# Substitutions in a Nanobody against Primosomal Replication Protein N from *Pelistega*

The target is primosomal replication protein N from *Pelistega*, possibly a single domain of it: MNQLNLRARVIEVKPLRFTPAGIPVQELLLEHCGESLEAGYTRKVEFTVLAVAIGEIAQQVQQVALGTEITIQGFLSSSRKNSSKLVLHIQSAQFARQVPSKVLV

The binder is a nanobody, numbered sequentially along the chain shown, and its starting sequence is: EVQLVESGGGQVETGGSLRLSCQASGSVSSIKLMAWFRQRPGKEREFVATIWSLTGTTTYGSSVKGRFTISRDNAKSTVYLQMNSLKPEDTAVYYCYAWMGRSVSWGQGTQVTVSS

Every structure and every effect on binding described here is computed: a plausible estimate from a prediction model, not a measurement.

## 1. L33E and T57R

The first variant makes two swaps in the starting nanobody, L33E in CDR1 and T57R in CDR2. The model does not place the starting binder reliably on the target, so what L33 and T57 touch is unknown. The pair comes out behind in the prediction, and the baseline stays as it is. The new side chains have no reliable placement either. Both swaps introduce charge, which may be unwelcome here, but no contacts are available to test that idea or to separate the two effects.

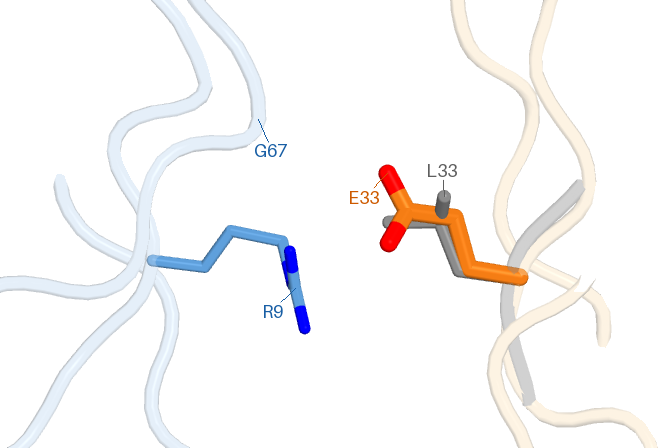
Close-up of L33E, with the old side chain gray, the new one orange and target residues R9 and G67 blue; the old binder is laid onto the new pose. Throughout, dashed lines are the polar contacts of just the one model drawn; the text counts only contacts that most of the models share.

## 2. V28T

V28 lies in CDR1, and its surroundings in the complex are equally uncertain. This variant replaces it with threonine, similar in size but more polar. The prediction shows essentially no change, and V28 is retained. With no dependable contacts before or after, the structure offers no explanation.

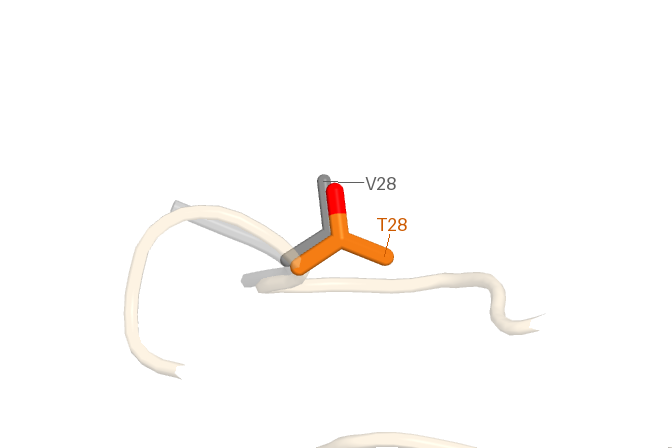
Close-up of V28T, with no target residue close enough to be drawn.

## 3. W99R

W99 sits in CDR3, again without a trustworthy set of contacts. The swap to arginine exchanges a large aromatic side chain for a long, positively charged one. It is computed to be unfavorable, so W99 remains in the baseline. Losing aromatic, apolar character is a possible reason, though the model gives no reliable position for R99.

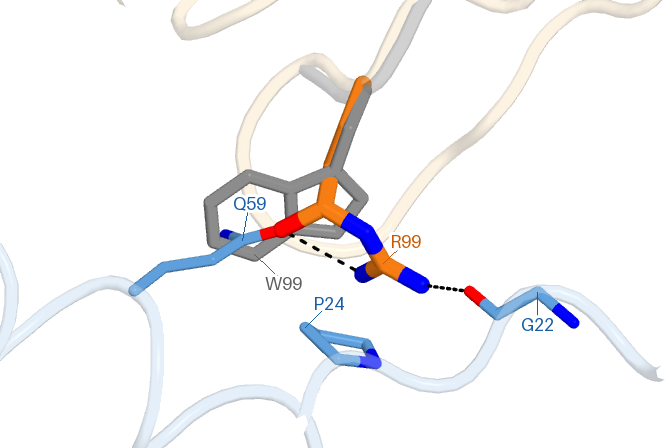
Close-up of W99R near target residues G22, P24 and Q59, with the old binder laid onto the new pose.

## 4. T58N and Y97P

This variant joins T58N in CDR2 to Y97P in CDR3. Neither original residue has a reliable partner on the target. Together the swaps are predicted to impair binding, and neither is carried forward. Proline removes the tyrosine's aromatic ring and hydroxyl, a plausible cost, but T58N changes at the same time and the contacts remain unresolved.

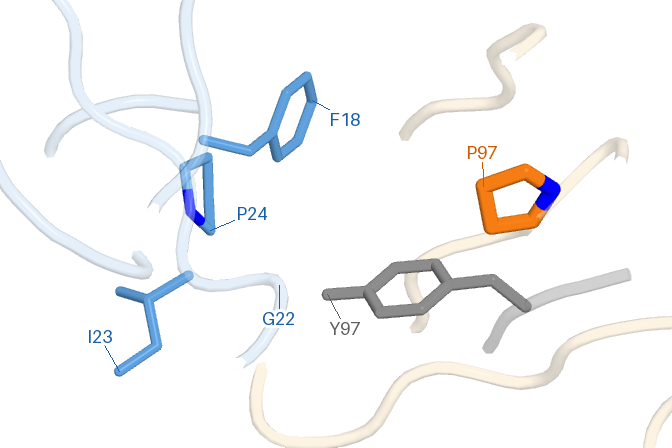
Close-up of Y97P near target residues F18, G22, I23 and P24.

## 5. L33S and L54F

Here L33 in CDR1 becomes serine while L54 in CDR2 becomes phenylalanine, one side chain shrinking and the other growing. The original contacts of both are still undefined. The outcome is a predicted loss, and both leucines stay. Serine gives up most of the apolar surface at position 33, which may matter, but the pairing prevents a firm assignment.

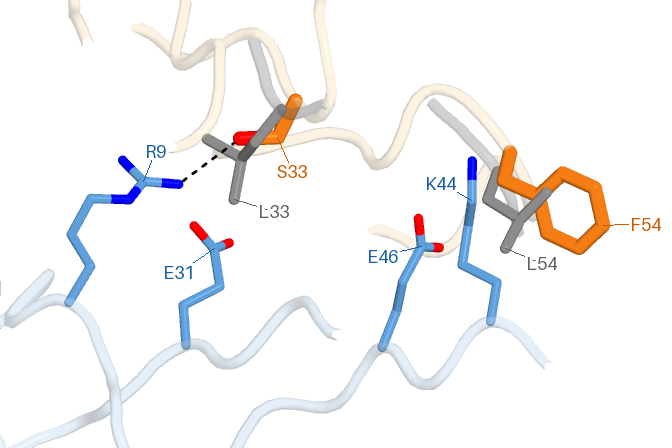
Close-up of L33S and L54F near target residues R9, E31, K44 and E46, with the old binder laid onto the new pose.

## 6. Y97W

Y97 is now changed alone, to tryptophan. The swap keeps an aromatic side chain but makes it bulkier and removes the tyrosine hydroxyl. This variant also falls behind the baseline in the prediction, so Y97 is kept. Either the added bulk or the missing hydroxyl could be responsible; without a reliable pose, the two cannot be told apart.

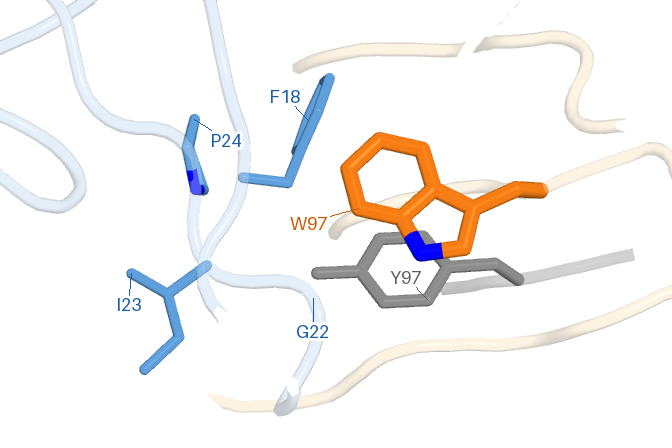
Close-up of Y97W near target residues F18, G22, I23 and P24.

## 7. L54P

At position 54 in CDR2, leucine gives way to proline, with the original contacts still unclear. Binding is predicted to be about the same, and L54 stays in the baseline. No contact is resolved well enough to say why the swap is tolerated.

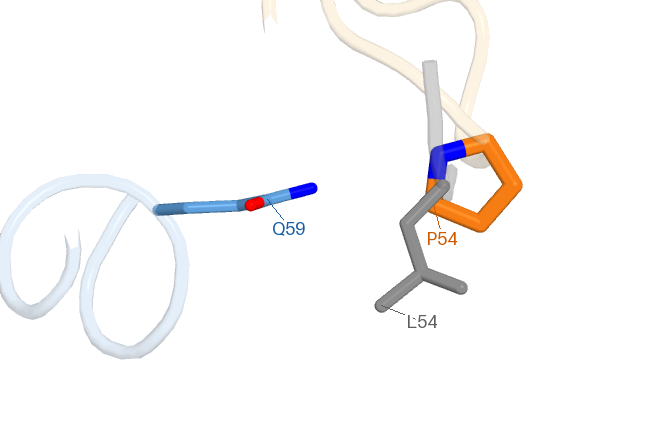
Close-up of L54P near target residue Q59.

## 8. W99F

This variant returns to W99 in CDR3, whose contacts remain unknown, and replaces it with phenylalanine, a smaller aromatic residue. A large predicted gain follows, and F99 enters the baseline. The model now places the binder with enough confidence to read contacts: F99 packs against the target's I23, P24 and G55. A likely reason is that a compact, apolar ring suits this patch better than the larger tryptophan.

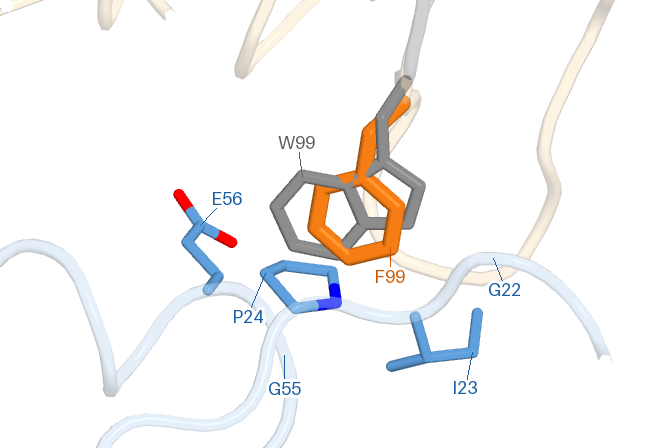
Close-up of W99F near target residues G22, I23, P24, G55 and E56.

## 9. L54F and T59S

Two CDR2 residues change together. In the baseline, L54 makes only marginal contact with the target's Q59, and T59 lies at the edge of L16, Q62 and Q63. The variant is computed to be strongly unfavorable, leaving the baseline unchanged. F54 does no more than L54 did, while S59 gains a hydrogen bond to Q62. Elsewhere, the binder's L33 loses P24, V104 loses G22, and T55 shifts from Q59 to Q63. These losses away from the swaps probably outweigh the new hydrogen bond, but the two swaps cannot be judged separately.

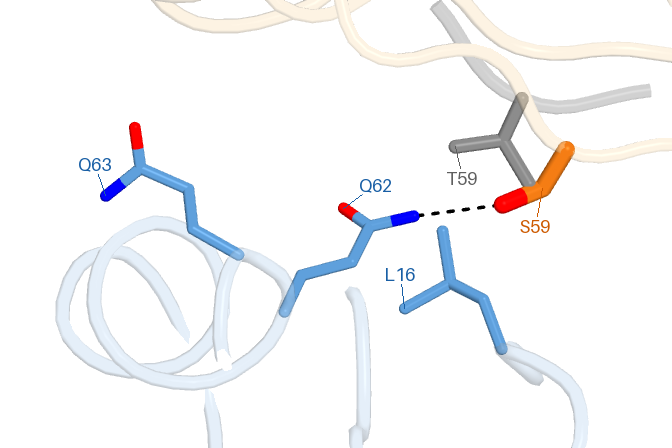
Close-up of T59S near target residues L16, Q62 and Q63.

## 10. T59Y and F99Y

T59, still at the fringe of L16, Q62 and Q63, becomes tyrosine, as does F99, which packs on I23, P24 and G55. The pair brings a large predicted loss, and T59 and F99 stay. Y59 packs on the target's P15 and L16, and W52 also reaches L16. Y99 keeps P24 and G55 and hydrogen-bonds to the backbone of E56, but loses I23; contacts from T55 to Q59 and from V104 to G22 also disappear. The added polar hydroxyl may suit the apolar patch poorly, although T59Y could contribute to the loss.

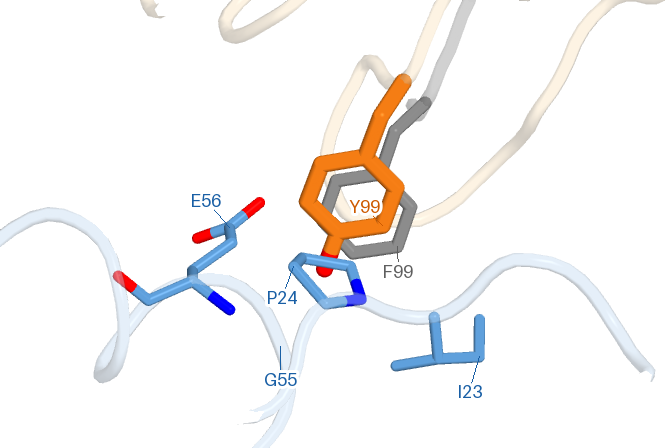
Close-up of F99Y near target residues I23, P24, G55 and E56.

## 11. T57I

T57 in CDR2 has only a slight contact with the target's Q63. This variant replaces it with isoleucine, which is larger and fully apolar. It comes out ahead in the prediction, and I57 joins the baseline. The new side chain packs on both Q62 and Q63, and neighboring T59 now packs on L16. The extra apolar surface probably helps by covering the carbon-rich parts of the glutamine side chains.

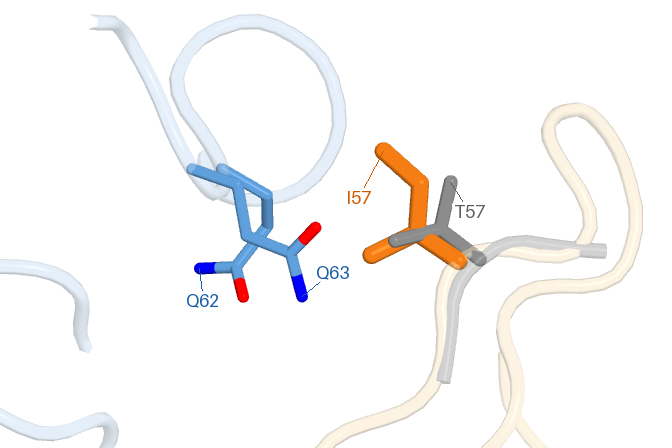
Close-up of T57I near target residues Q62 and Q63.

## 12. L33W

L33 in CDR1 now has a defined role, packing on the target's F18 and P24. The swap introduces tryptophan, also largely apolar but much bulkier. Binding is predicted to be severely impaired, so L33 is kept. The model no longer finds a reliable placement for the binder, which suggests that the space around position 33 does not easily admit so large a side chain.

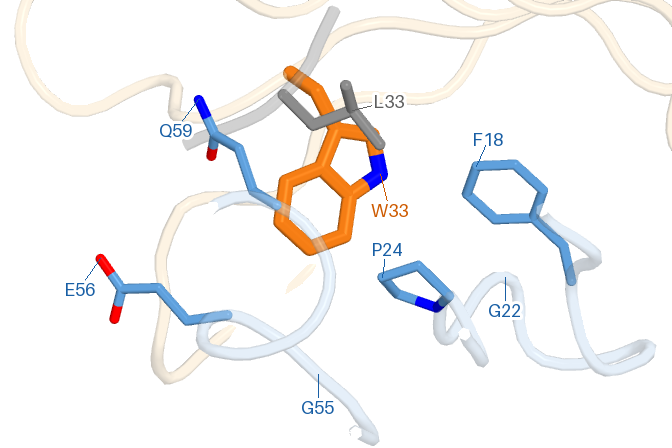
Close-up of L33W near target residues F18, G22, P24, G55, E56 and Q59.

## 13. R102K

R102 belongs to CDR3 but makes no lasting contact with the target. Lysine preserves its positive charge. The prediction registers no real difference, and R102 stays. K102 makes no lasting contact either, consistent with a position that contributes little directly to the interface.

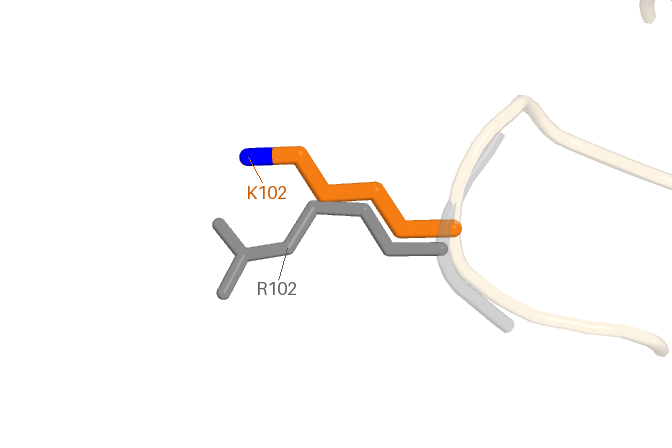
Close-up of R102K, with no target residue close enough to be drawn.

## 14. F99W

This swap puts tryptophan back at position 99, now alongside I57. F99 packs on I23, P24 and G55. The variant falls far behind in the prediction, and F99 is retained. W99 still packs on P24 and G55 and adds E56, but it loses I23; elsewhere, W52 gains a hydrogen bond to Q62. The larger ring system seems to fit this patch less well, even with those added contacts.

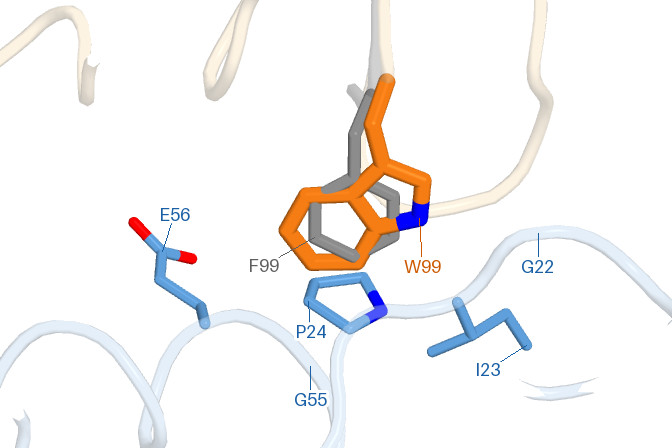
Close-up of F99W near target residues G22, I23, P24, G55 and E56.

## 15. L33M and T58I

L33, packed on F18 and P24, becomes methionine, while T58 in CDR2, whose backbone hydrogen-bonds to Q63, becomes isoleucine. The pair is predicted to improve binding, and both swaps are carried forward. M33 packs on the same two target residues, and I58 keeps the backbone hydrogen bond. W52 exchanges packing on Q62 for a hydrogen bond to it, while I57 gives up its packing on Q62. Both swaps preserve the existing contacts and add no charge, but the contacts do not clearly explain the gain or show which swap provides it.

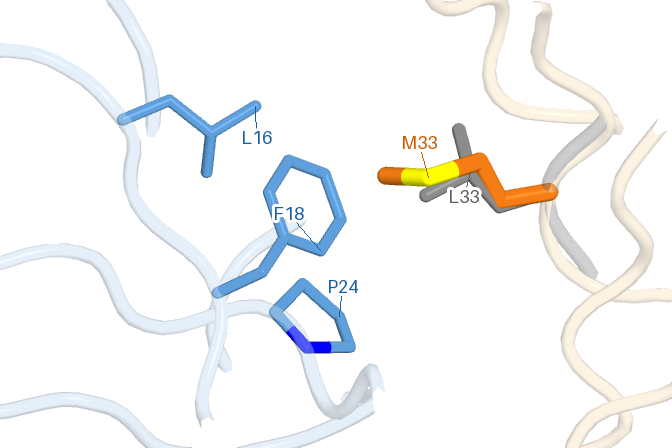
Close-up of L33M near target residues L16, F18 and P24, with the old binder laid onto the new pose.

## 16. L54I and Y97H

In the current baseline, the backbone of L54 hydrogen-bonds to Q59. Y97 packs on F18 and G22, and its side chain hydrogen-bonds to the backbone of G22. The variant changes them to isoleucine and histidine. It is computed to be unfavorable, so both originals remain. H97 keeps the hydrogen bond and the packing on G22 but loses F18; I54 has only a weak contact with Q59, and V104 no longer packs on G22. Histidine's smaller, more polar ring may cover F18 less well, though L54I may share the blame.

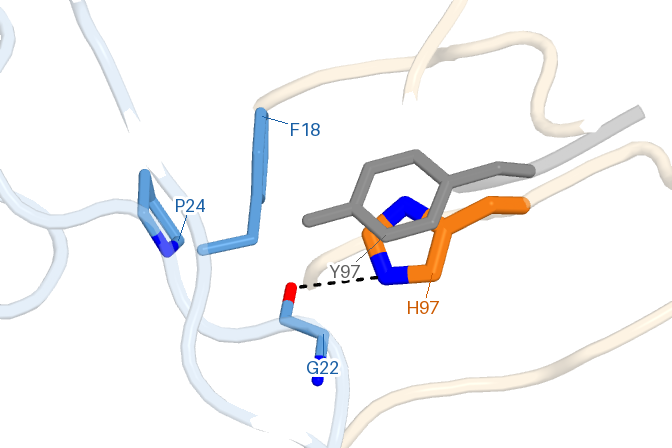
Close-up of Y97H near target residues F18, G22 and P24.

## 17. F99T

F99, which now packs on I23, P24, G55 and E56, is replaced by threonine, a small and more polar residue. The result is a large predicted loss, and F99 stays. T99 has no lasting contact with the target, and the backbone hydrogen bonds from L54 and T55 to Q59 vanish as well. Loss of the aromatic ring's apolar surface is the likely cause.

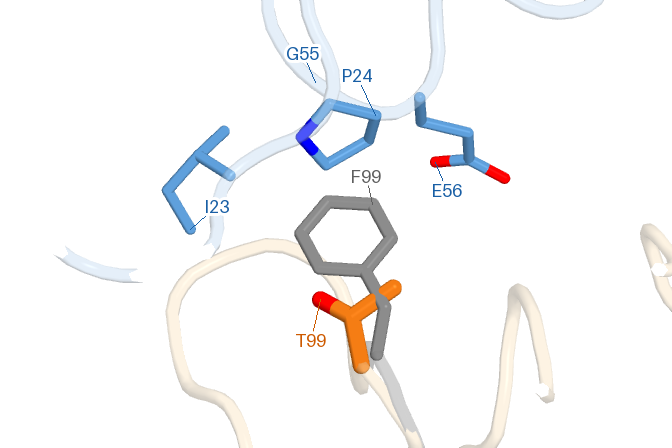
Close-up of F99T near target residues I23, P24, G55 and E56.

## 18. Y97V

The last variant changes Y97, with its packing on F18 and G22 and its hydrogen bond to the G22 backbone, to valine. It is predicted to bind less well than the baseline, and Y97 is kept. V97 makes no lasting contact. W106 gains a hydrogen bond to the backbone of A21, while L54 loses its backbone bond to Q59. Valine is smaller and has no hydroxyl, so it probably cannot replace either part of tyrosine's role.

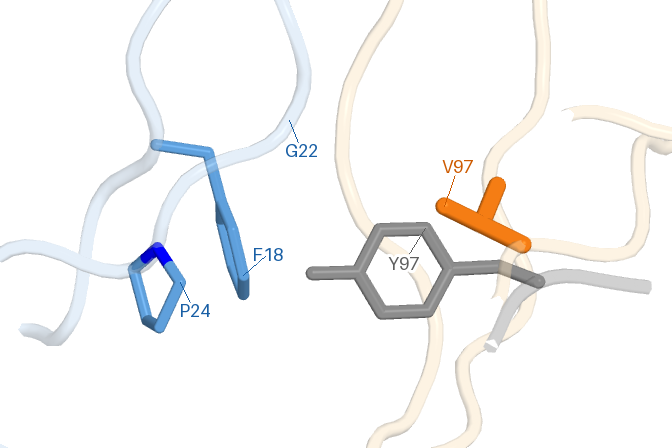
Close-up of Y97V near target residues F18, G22 and P24.

## The overall best design

The best design is the baseline set by the fifteenth variant. It carries L33M, T57I, T58I and W99F, and it is predicted to bind far better than the starting nanobody, through an interface modeled with moderate confidence: EVQLVESGGGQVETGGSLRLSCQASGSVSSIKMMAWFRQRPGKEREFVATIWSLTGIITYGSSVKGRFTISRDNAKSTVYLQMNSLKPEDTAVYYCYAFMGRSVSWGQGTQVTVSS

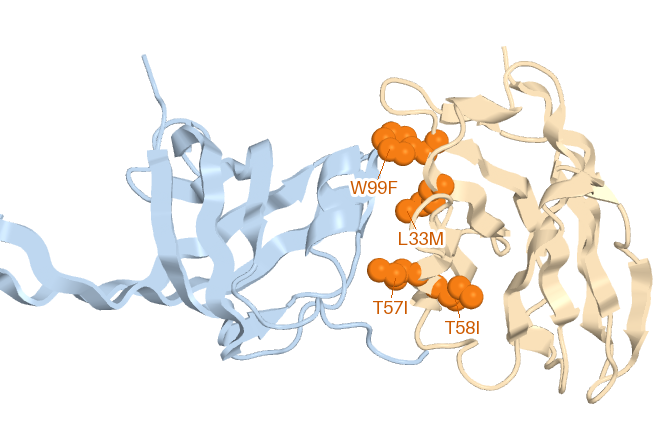
The whole final complex, with the target pale blue, the binder pale orange and the side chains that differ from the start shown as orange spheres.

## What this target wants from a binder

The predictions favor a compact, apolar aromatic residue at position 99, against the target's I23, P24, G55 and E56. Phenylalanine leads there; tryptophan and threonine do worse alone, arginine does worse in the starting design, and tyrosine does worse alongside T59Y.

Position 97 favors tyrosine, which combines packing on F18 and G22 with a hydrogen bond to the G22 backbone. Tryptophan and valine fall behind alone, as do proline and histidine in pairs.

Position 33 favors a flexible, medium-sized apolar side chain facing F18 and P24. Leucine serves well, and methionine is part of a favorable pair. Tryptophan is best avoided; glutamate and serine also look poor, though only in pairs.

In CDR2, isoleucine at 57 is favored for its packing on Q63. Isoleucine at 58 is promising but untested alone. Threonine at 59 is the safer choice, since serine and tyrosine appear only in unfavorable pairs. Position 54 remains unsettled: proline makes no difference in the starting design, while phenylalanine and isoleucine occur only in losing pairs.

Several untested residues also support the modeled interface. K32 forms a salt bridge with the target's E56, W52 and T55 engage Q59, and V104 packs on G22. Keeping them is a sensible default. Positions 28 and 102 tolerate the conservative swaps tried and offer little evident leverage.